# Swapping residues in a nanobody against a polyketide cyclase family protein

The target is a Marinilabiliaceae protein of the polyketide cyclase / dehydrase and lipid transport family.

Target sequence: MTKFEGPIRTIPHSSNVVFNFLSNFDHFESLLPPEKVTNWHSAGDTCRFTIEGIGDIGLKIIEKEPEKTIKYTADGKTPFNFFLWVQLKEIGENETKVKLTIKADLNPMLKMMVSSHVEKFLDVVTDAIVKYPYQI

Starting nanobody, numbered sequentially along the chain: ELQLVESGGGLVQAGGSLTVSCAASGRVFRIIIMGWSRQAPGKERELVAGIFDSGSLIYADTVKGRFTISRDNAKNTLYLQMNSLKPEDTAMYYCAANTEDRRGETTDYWGQGTQVTVSG

This is the structural model for those sequences.
Amino acid sequence: MTKFEGPIRTIPHSSNVVFNFLSNFDHFESLLPPEKVTNWHSAGDTCRFTIEGIGDIGLKIIEKEPEKTIKYTADGKTPFNFFLWVQLKEIGENETKVKLTIKADLNPMLKMMVSSHVEKFLDVVTDAIVKYPYQI
Amino acid sequence: ELQLVESGGGLVQAGGSLTVSCAASGRVFRIIIMGWSRQAPGKERELVAGIFDSGSLIYADTVKGRFTISRDNAKNTLYLQMNSLKPEDTAMYYCAANTEDRRGETTDYWGQGTQVTVSG
Repeated sequence: MTKFEGPIRTIPHSSNVVFNFLSNFDHFESLLPPEKVTNWHSAGDTCRFTIEGIGDIGLKIIEKEPEKTIKYTADGKTPFNFFLWVQLKEIGENETKVKLTIKADLNPMLKMMVSSHVEKFLDVVTDAIVKYPYQI
Repeated sequence: ELQLVESGGGLVQAGGSLTVSCAASGRVFRIIIMGWSRQAPGKERELVAGIFDSGSLIYADTVKGRFTISRDNAKNTLYLQMNSLKPEDTAMYYCAANTEDRRGETTDYWGQGTQVTVSG
């Protein structure tokens, strides 16, 4: 599988706070910029939405390791199989590092065509996670 | 098996417009994505634009807003409308398709390419 790693960022909150927010898609609607994501629907461990320039996407949470890792995959039909991880590491009181990783089953042509968009997705989502006003 | 034949390349002045076409023929179970790539002399082949089976579109940042990809399913033909052409758009343009069989195995198909040259 092709691996894409997002930037490592620091969130000024505990891993418990960040994990509880990210482990439920019902919190995510406010996270995403409305000019880029439309038709949002969620039910806890699942969601469906439209990304400008990419189309309709469904996601589901398939693994949770409390305060450490959340694993996601496609919910429904997709052009390729993929997994997304959100990895958390608490480095001090109210200081948590976050990293997003995607592994996707991409042949050479798909890799050429989609890789930059996957990289942008990781940057956009990581930035949104870091900037979220936790505890409000 | 799928065959891809490009046409419509040529010489055009900077600021001009050109449409390239890709005729697809043959039998495949499912096309996951069709698109255009390009390769300039001494450079790696790069994405220009793609259209997924769902109808969703992708574009390279360097062509977004200037190029439009479309597909005519009745004619099995892929189009790339190129506007506001620049000398750096000069390249061999390749039609490409990624396909899937009933067992989920994928195959890539490439055309022979059509030359686009932007002068001035």

Every structure and outcome here is computed, and none comes from a binding measurement.

1. Are the nanobody swaps I58Q, E100Q and G104Y predicted to make it bind less well? No, far better binding is predicted. In CDR2, I58 lies against the target's M113 and H117; glutamine keeps the M113 contact and adds a hydrogen bond to its backbone. Two previously idle CDR3 positions join in: Q100 bonds to the backbone of target T78 and P79, and Y104 rests on target G76 and K77. The nanobody also shifts, its I33 gaining target M109 and L110 while its Y59 loses a backbone bond to target H117. No single swap can take the credit, and all three enter the running best.

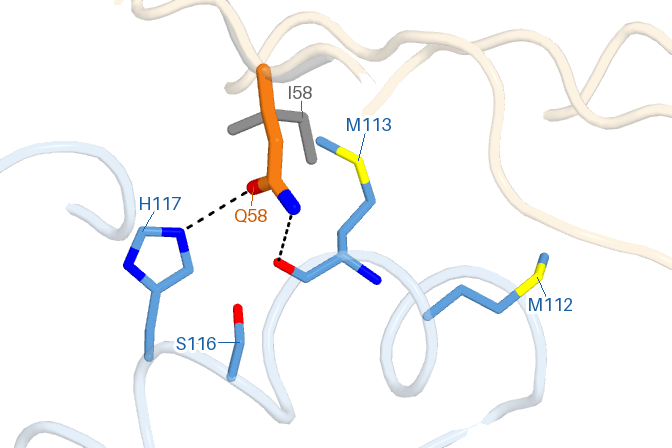
I58Q beside target M112, M113, S116 and H117, with the old binder laid onto the new pose, the old side chain gray, the new one orange and target residues blue. These views use one predicted model apiece and draw its polar contacts as dashes; the text goes by what most predictions agree on, which may be fewer bonds.

2. Do F52Y and A96S together weaken predicted binding? Yes, by a large margin. In CDR2, tyrosine covers the same target residues as phenylalanine: G53, I54, M113 and V114. In CDR3, A96 sits against target M109, which serine only grazes. A new salt bridge from binder D53 to target K77 does not rescue the pair. The loosened methionine contact may contribute, but this trial cannot separate the swaps.

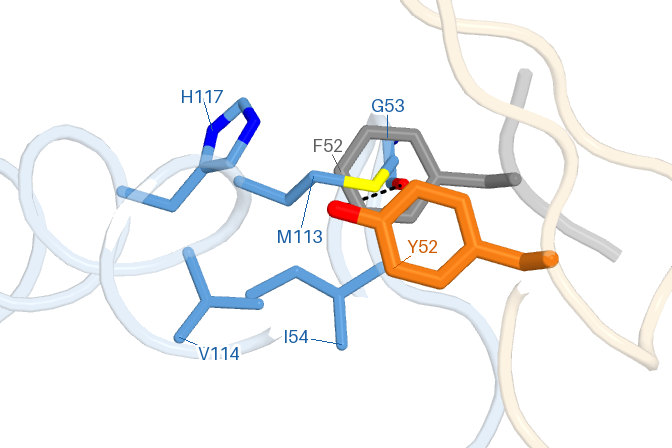
F52Y with target G53, I54, M113, V114 and H117.

3. Is A96S with T107S favourable or unfavourable for binding? Strongly unfavourable, as modelled. Beforehand, the binder's A96 touches target M109, while its T107, also in CDR3, hardly reaches target N107. The variant cannot be placed reliably on the target, so there are no new contacts to explain the loss.

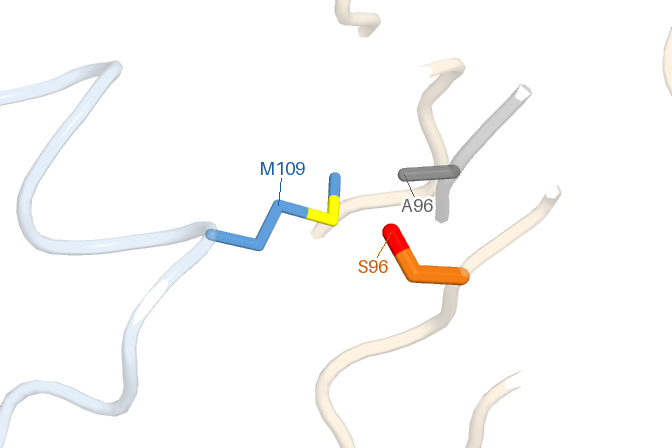
A96S next to target M109.

4. Does the variant with S54T and Q58W retain less affinity than the running best? Yes, it is predicted to retain far less. Both original CDR2 residues hydrogen-bond to the target's backbone, binder S54 at G53 and binder Q58 at M113. Threonine adds a methyl branch, and tryptophan replaces a slim amide with a double ring. Either could disturb those bonds, though without a dependable structure this remains a guess.

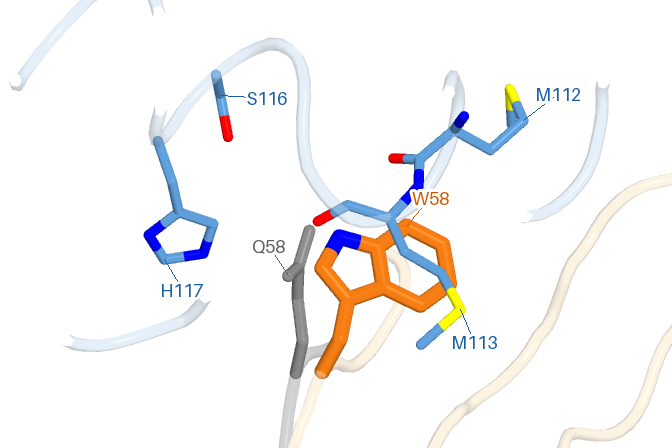
Q58W with target M112, M113, S116 and H117.

5. Might A96S alone be expected to make binding poorer? Yes, poorer binding is expected. Serine still meets target M109 here, but the binder's framework W110 loses that methionine, and its Q58 loses the bond to target M113. A hydroxyl probably suits this greasy spot less well than alanine's plain methyl group.

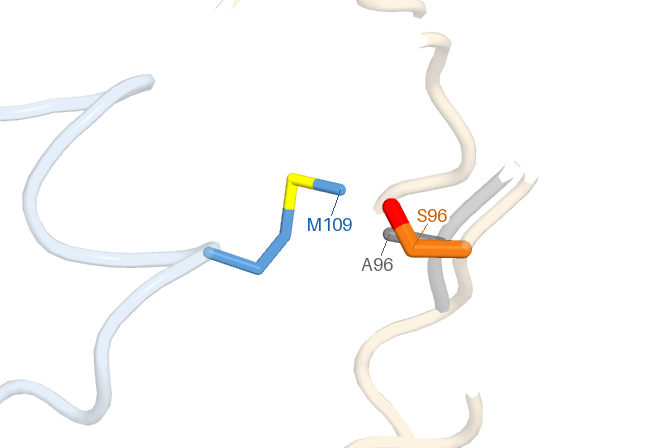
The lone A96S swap beside target M109.

6. Is binding gained or reduced with I32Y and F52I? Reduced, according to the prediction. In CDR1, Y32 keeps the contact with target P79, reaches target L110 and bonds to the backbone of target I54. Binder I52, however, holds only target G53 and I54, giving up M113 and V114, and the bond from binder Q58 to target M113 disappears. The losses along this target helix may outweigh what the tyrosine adds.

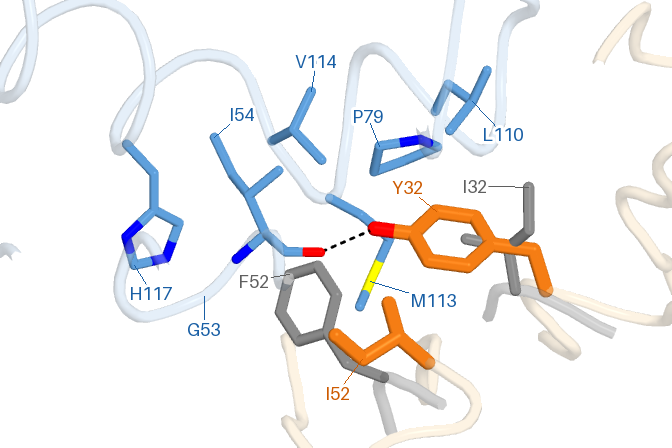
F52I and I32Y among target G53, I54, P79, L110, M113, V114 and H117.

7. Would the Q58I variant be expected to bind less well than the running best? Yes, much weaker binding is predicted. Restoring the starting isoleucine removes the amide that bonds to the backbone of target M113, and no trustworthy binding arrangement emerges. Because this swap stands alone, it shows that glutamine matters in the current design, plausibly through that hydrogen bond.

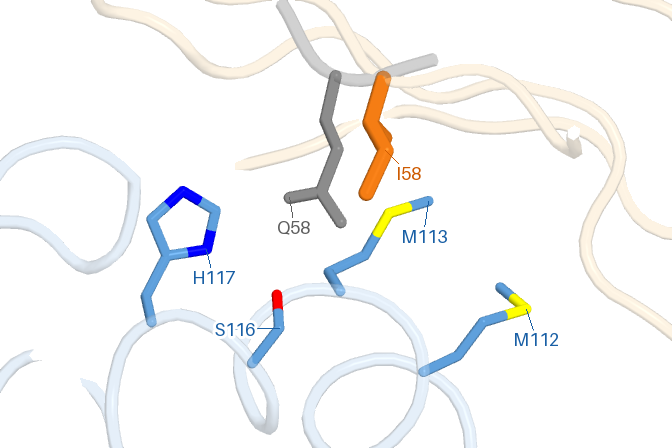
Q58I with target M112, M113, S116 and H117.

8. Does N98T weaken binding? No, it strengthens predicted binding. Asparagine and threonine at this CDR3 position both lean on target L110, but threonine's methyl group may make it a better neighbour for leucine. Elsewhere, binder L47 picks up target M109, and binder Y104 gains target T78 and a bond to the backbone of target K77. The binder's R30 and I32 let go of target K77 and P79, respectively, so the benefit could also come from a wider resettling. N98T joins the running best.

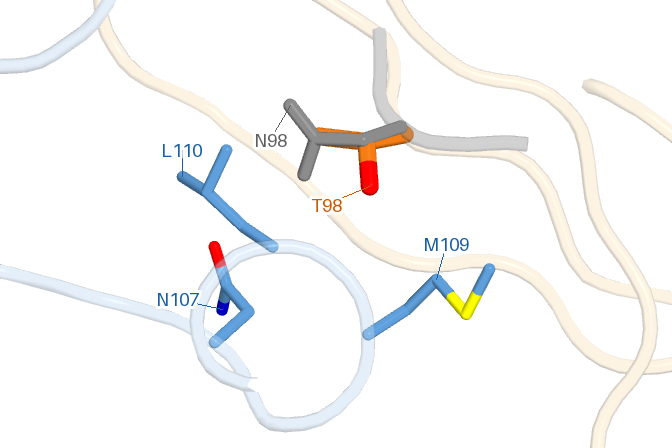
N98T with target N107, M109 and L110.

9. Are Q58F and D108Y favourable or unfavourable together? Very unfavourable, the prediction says. Binder F58 still touches target M113, but cannot make glutamine's hydrogen bonds, which now go to both target M113 and H117. In CDR3, Y108 keeps target N107 and M109 and adds P108, yet loses aspartate's bond to the M109 backbone. Aspartate is well suited to the exposed backbone NH groups at the start of a helix. Both swaps exchange hydrogen bonds for bulk, a likely reason for the decline.

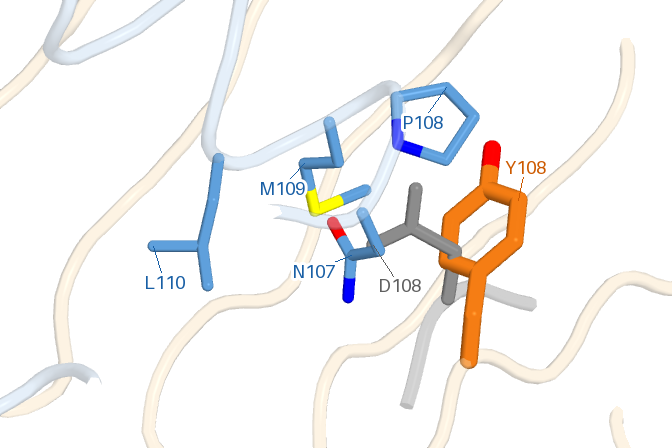
D108Y with target N107, P108, M109 and L110.

10. Does the F52Y variant retain less affinity than the running best? No, its computed affinity is about the same. Binder F52 now lies against target M113, V114 and H117. Tyrosine keeps only M113 but hydrogen-bonds to its backbone, which may balance the lost packing. The running best keeps phenylalanine.

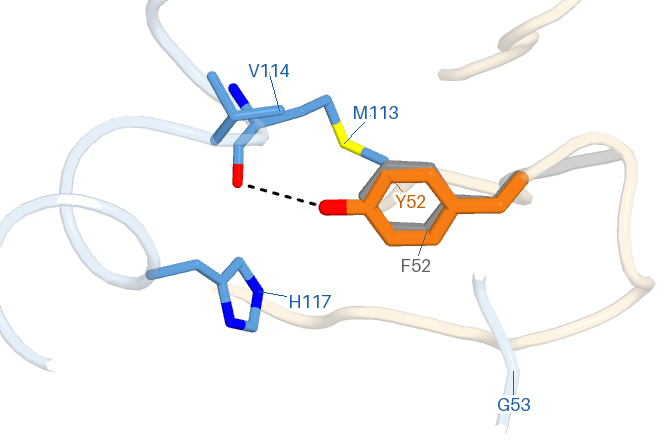
F52Y with target G53, M113, V114 and H117.

11. Might F52L with E105T be expected to bind more poorly? Yes, far poorer binding is expected. Binder position 105, in CDR3, only brushes target N81 either way. Leucine keeps target M113 and gains I54, but leaves V114 and H117. The binder's S54 and D108 also lose their bonds to the target backbone, and its L47 loses target M113. Removing the aromatic ring looks the likelier cause, although that swap is not isolated.

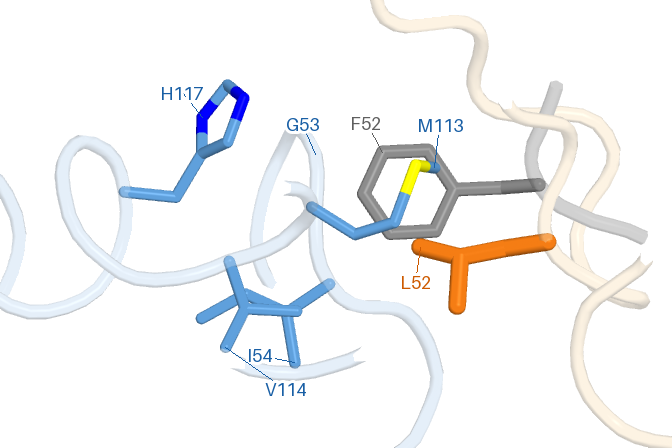
F52L with target G53, I54, M113, V114 and H117.

12. Is binding gained or reduced with F52L, Y104G and T106E? Predicted binding is sharply reduced. The swaps remove the ring facing target M113, V114 and H117, and the tyrosine lying along target G76 to T78. They also put a charge in place of CDR3's T106, which bonds to target N107 and touches L110. Any of these could hurt, and the modelled complex is too uncertain to say which.

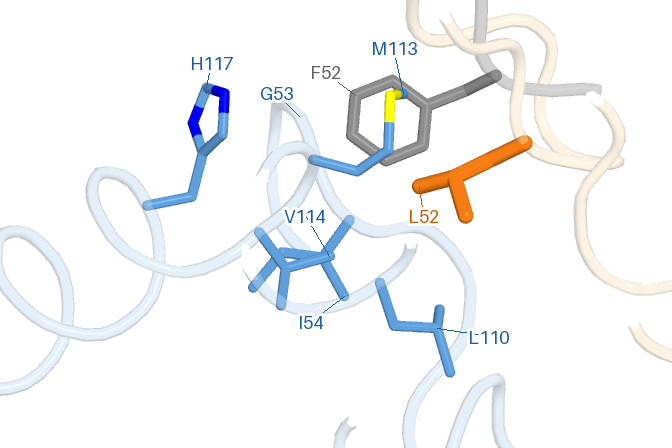
F52L amid target G53, I54, L110, M113, V114 and H117.

13. Would the variant with G35I and D108F be expected to bind less well? Yes, a large drop is predicted. G35 in CDR1 scarcely meets target M109, but that need not mean there is room for isoleucine. Phenylalanine, meanwhile, has no side-chain atom to replace binder D108's hydrogen bond to the same methionine's backbone. With no convincing placement for the variant, crowding and a lost bond are only possibilities.

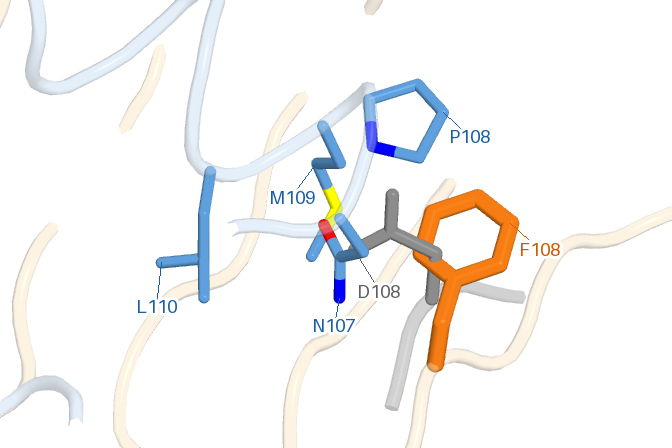
D108F with target N107, P108, M109 and L110.

14. Do S56L and D108S weaken binding? Yes, by a wide predicted margin. S56 in CDR2 sits close against target G53, where leucine may be too large. Serine at binder position 108 is polar, but shorter than aspartate and uncharged, so it may hold the backbone of target M109 poorly. The variant gives no reliable structure in which to check either idea.

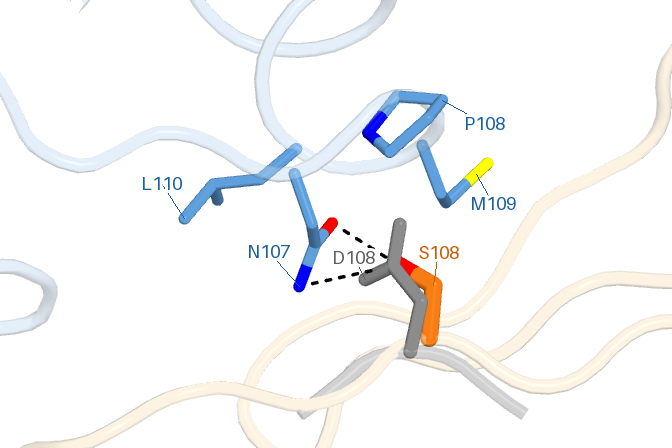
D108S with target N107, P108, M109 and L110.

15. Is the combination of I33L, F52E and Q58M favourable or unfavourable? It is computed to be highly unfavourable. All three original binder residues touch target M113, with I33 in CDR1 also covering target M109 and L110. Leucine changes the branching, glutamate brings charge to a largely nonpolar patch, and methionine lacks glutamine's amide. These are plausible liabilities, but how the variant would sit is unresolved.

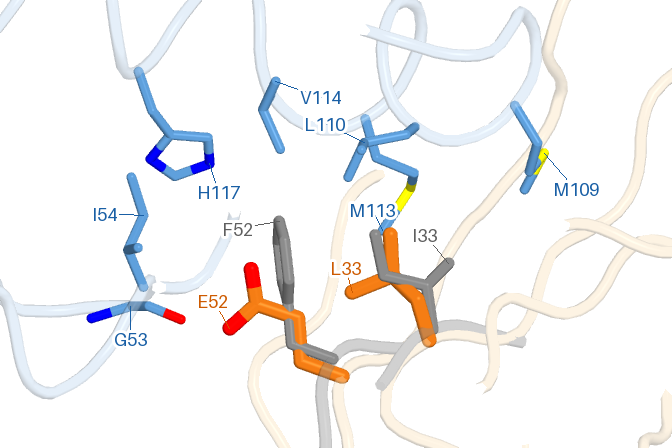
I33L and F52E, with the variant laid onto the earlier design's pose, near target G53, I54, M109, L110, M113, V114 and H117.

16. Does the variant with Y104H, E105L and T106M retain less affinity? Yes, far less in the prediction. Binder H104 abandons target G76 to T78 and merely skims N81, while binder L105 finds no lasting partner. Binder M106 keeps target L110 and adds F80 and D105, but loses threonine's bond to target N107. The binder's S54 and Q100 also lose bonds to target G53 and P79, respectively. The added packing apparently cannot repay these losses.

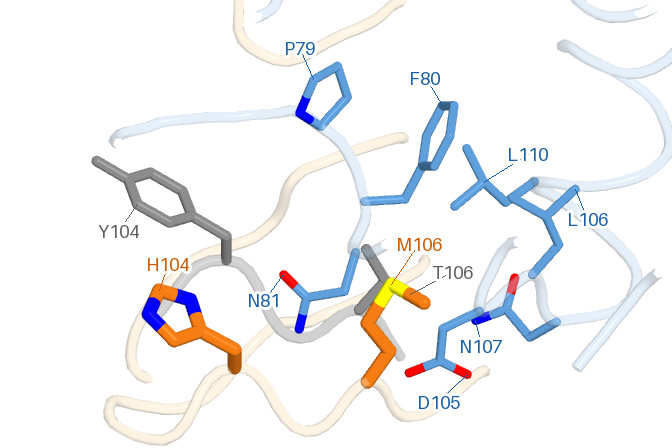
T106M and Y104H with target P79 to N81, D105 to N107, and L110.

17. Might F52W with S54N be expected to bind more poorly? No, it is expected to bind better. Tryptophan keeps target M113 and V114 and exchanges H117 for I54. Binder N54 gives up serine's bond to the backbone of target G53 and only lightly touches target G53 to G55. The broader ring may fill the space between the target's helix and its I54 well enough to offset that loss, though neither swap is tested alone. Both enter the running best.

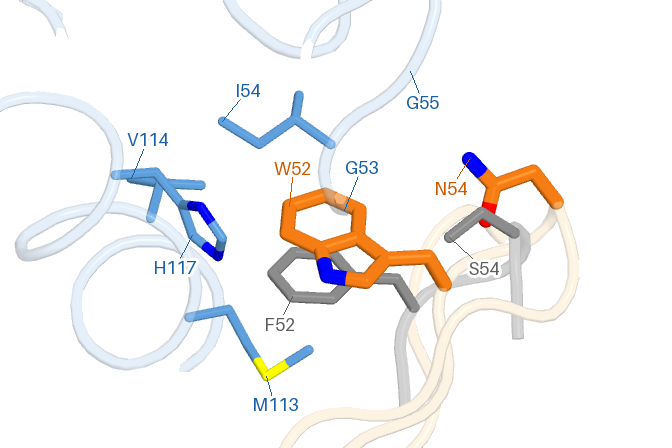
F52W and S54N with target G53, I54, G55, M113, V114 and H117.

The best design overall carries F52W, S54N, I58Q, N98T, E100Q and G104Y. Its interface is modelled with confidence, and it is predicted to bind far better than the starting nanobody.

Final sequence: ELQLVESGGGLVQAGGSLTVSCAASGRVFRIIIMGWSRQAPGKERELVAGIWDNGSLQYADTVKGRFTISRDNAKNTLYLQMNSLKPEDTAMYYCAATTQDRRYETTDYWGQGTQVTVSG

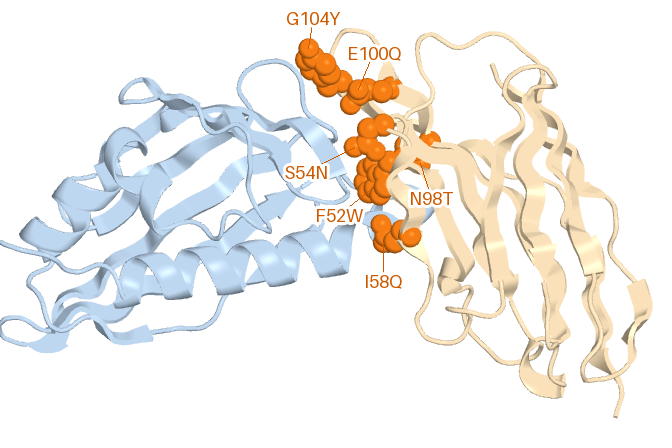
The whole final complex, with the target pale blue, the binder pale orange and side chains that differ from the start as orange spheres.

What does this target want from a binder? The predictions favour a nonpolar cover for its helical residues M109, L110, M112, M113 and V114. The binder supplies this through aliphatic I33 and L47, aromatic W52 and W110, and compact A96 and T98. Position 52 does best with an aromatic ring, position 96 prefers alanine to serine, and position 98 prefers threonine to asparagine.

Around that patch, the predictions favour hydrogen bonds, mostly to the target's backbone. The binder's Q58 offers an amide to target M113 and H117, its D108 a carboxylate to target M109, and its T106 a hydroxyl to target N107. Glutamine at binder position 100 and tyrosine at 104 hold the target loop from G76 to P79, while a small serine at binder position 56 fits against target G53.

The predictions argue against trading these hydrogen bonds for hydrophobic bulk at the same position. Every variant that replaces the binder's Q58, Y104, T106 or D108, or takes away the ring at 52, fares worse, although among these only Q58I is tested by itself.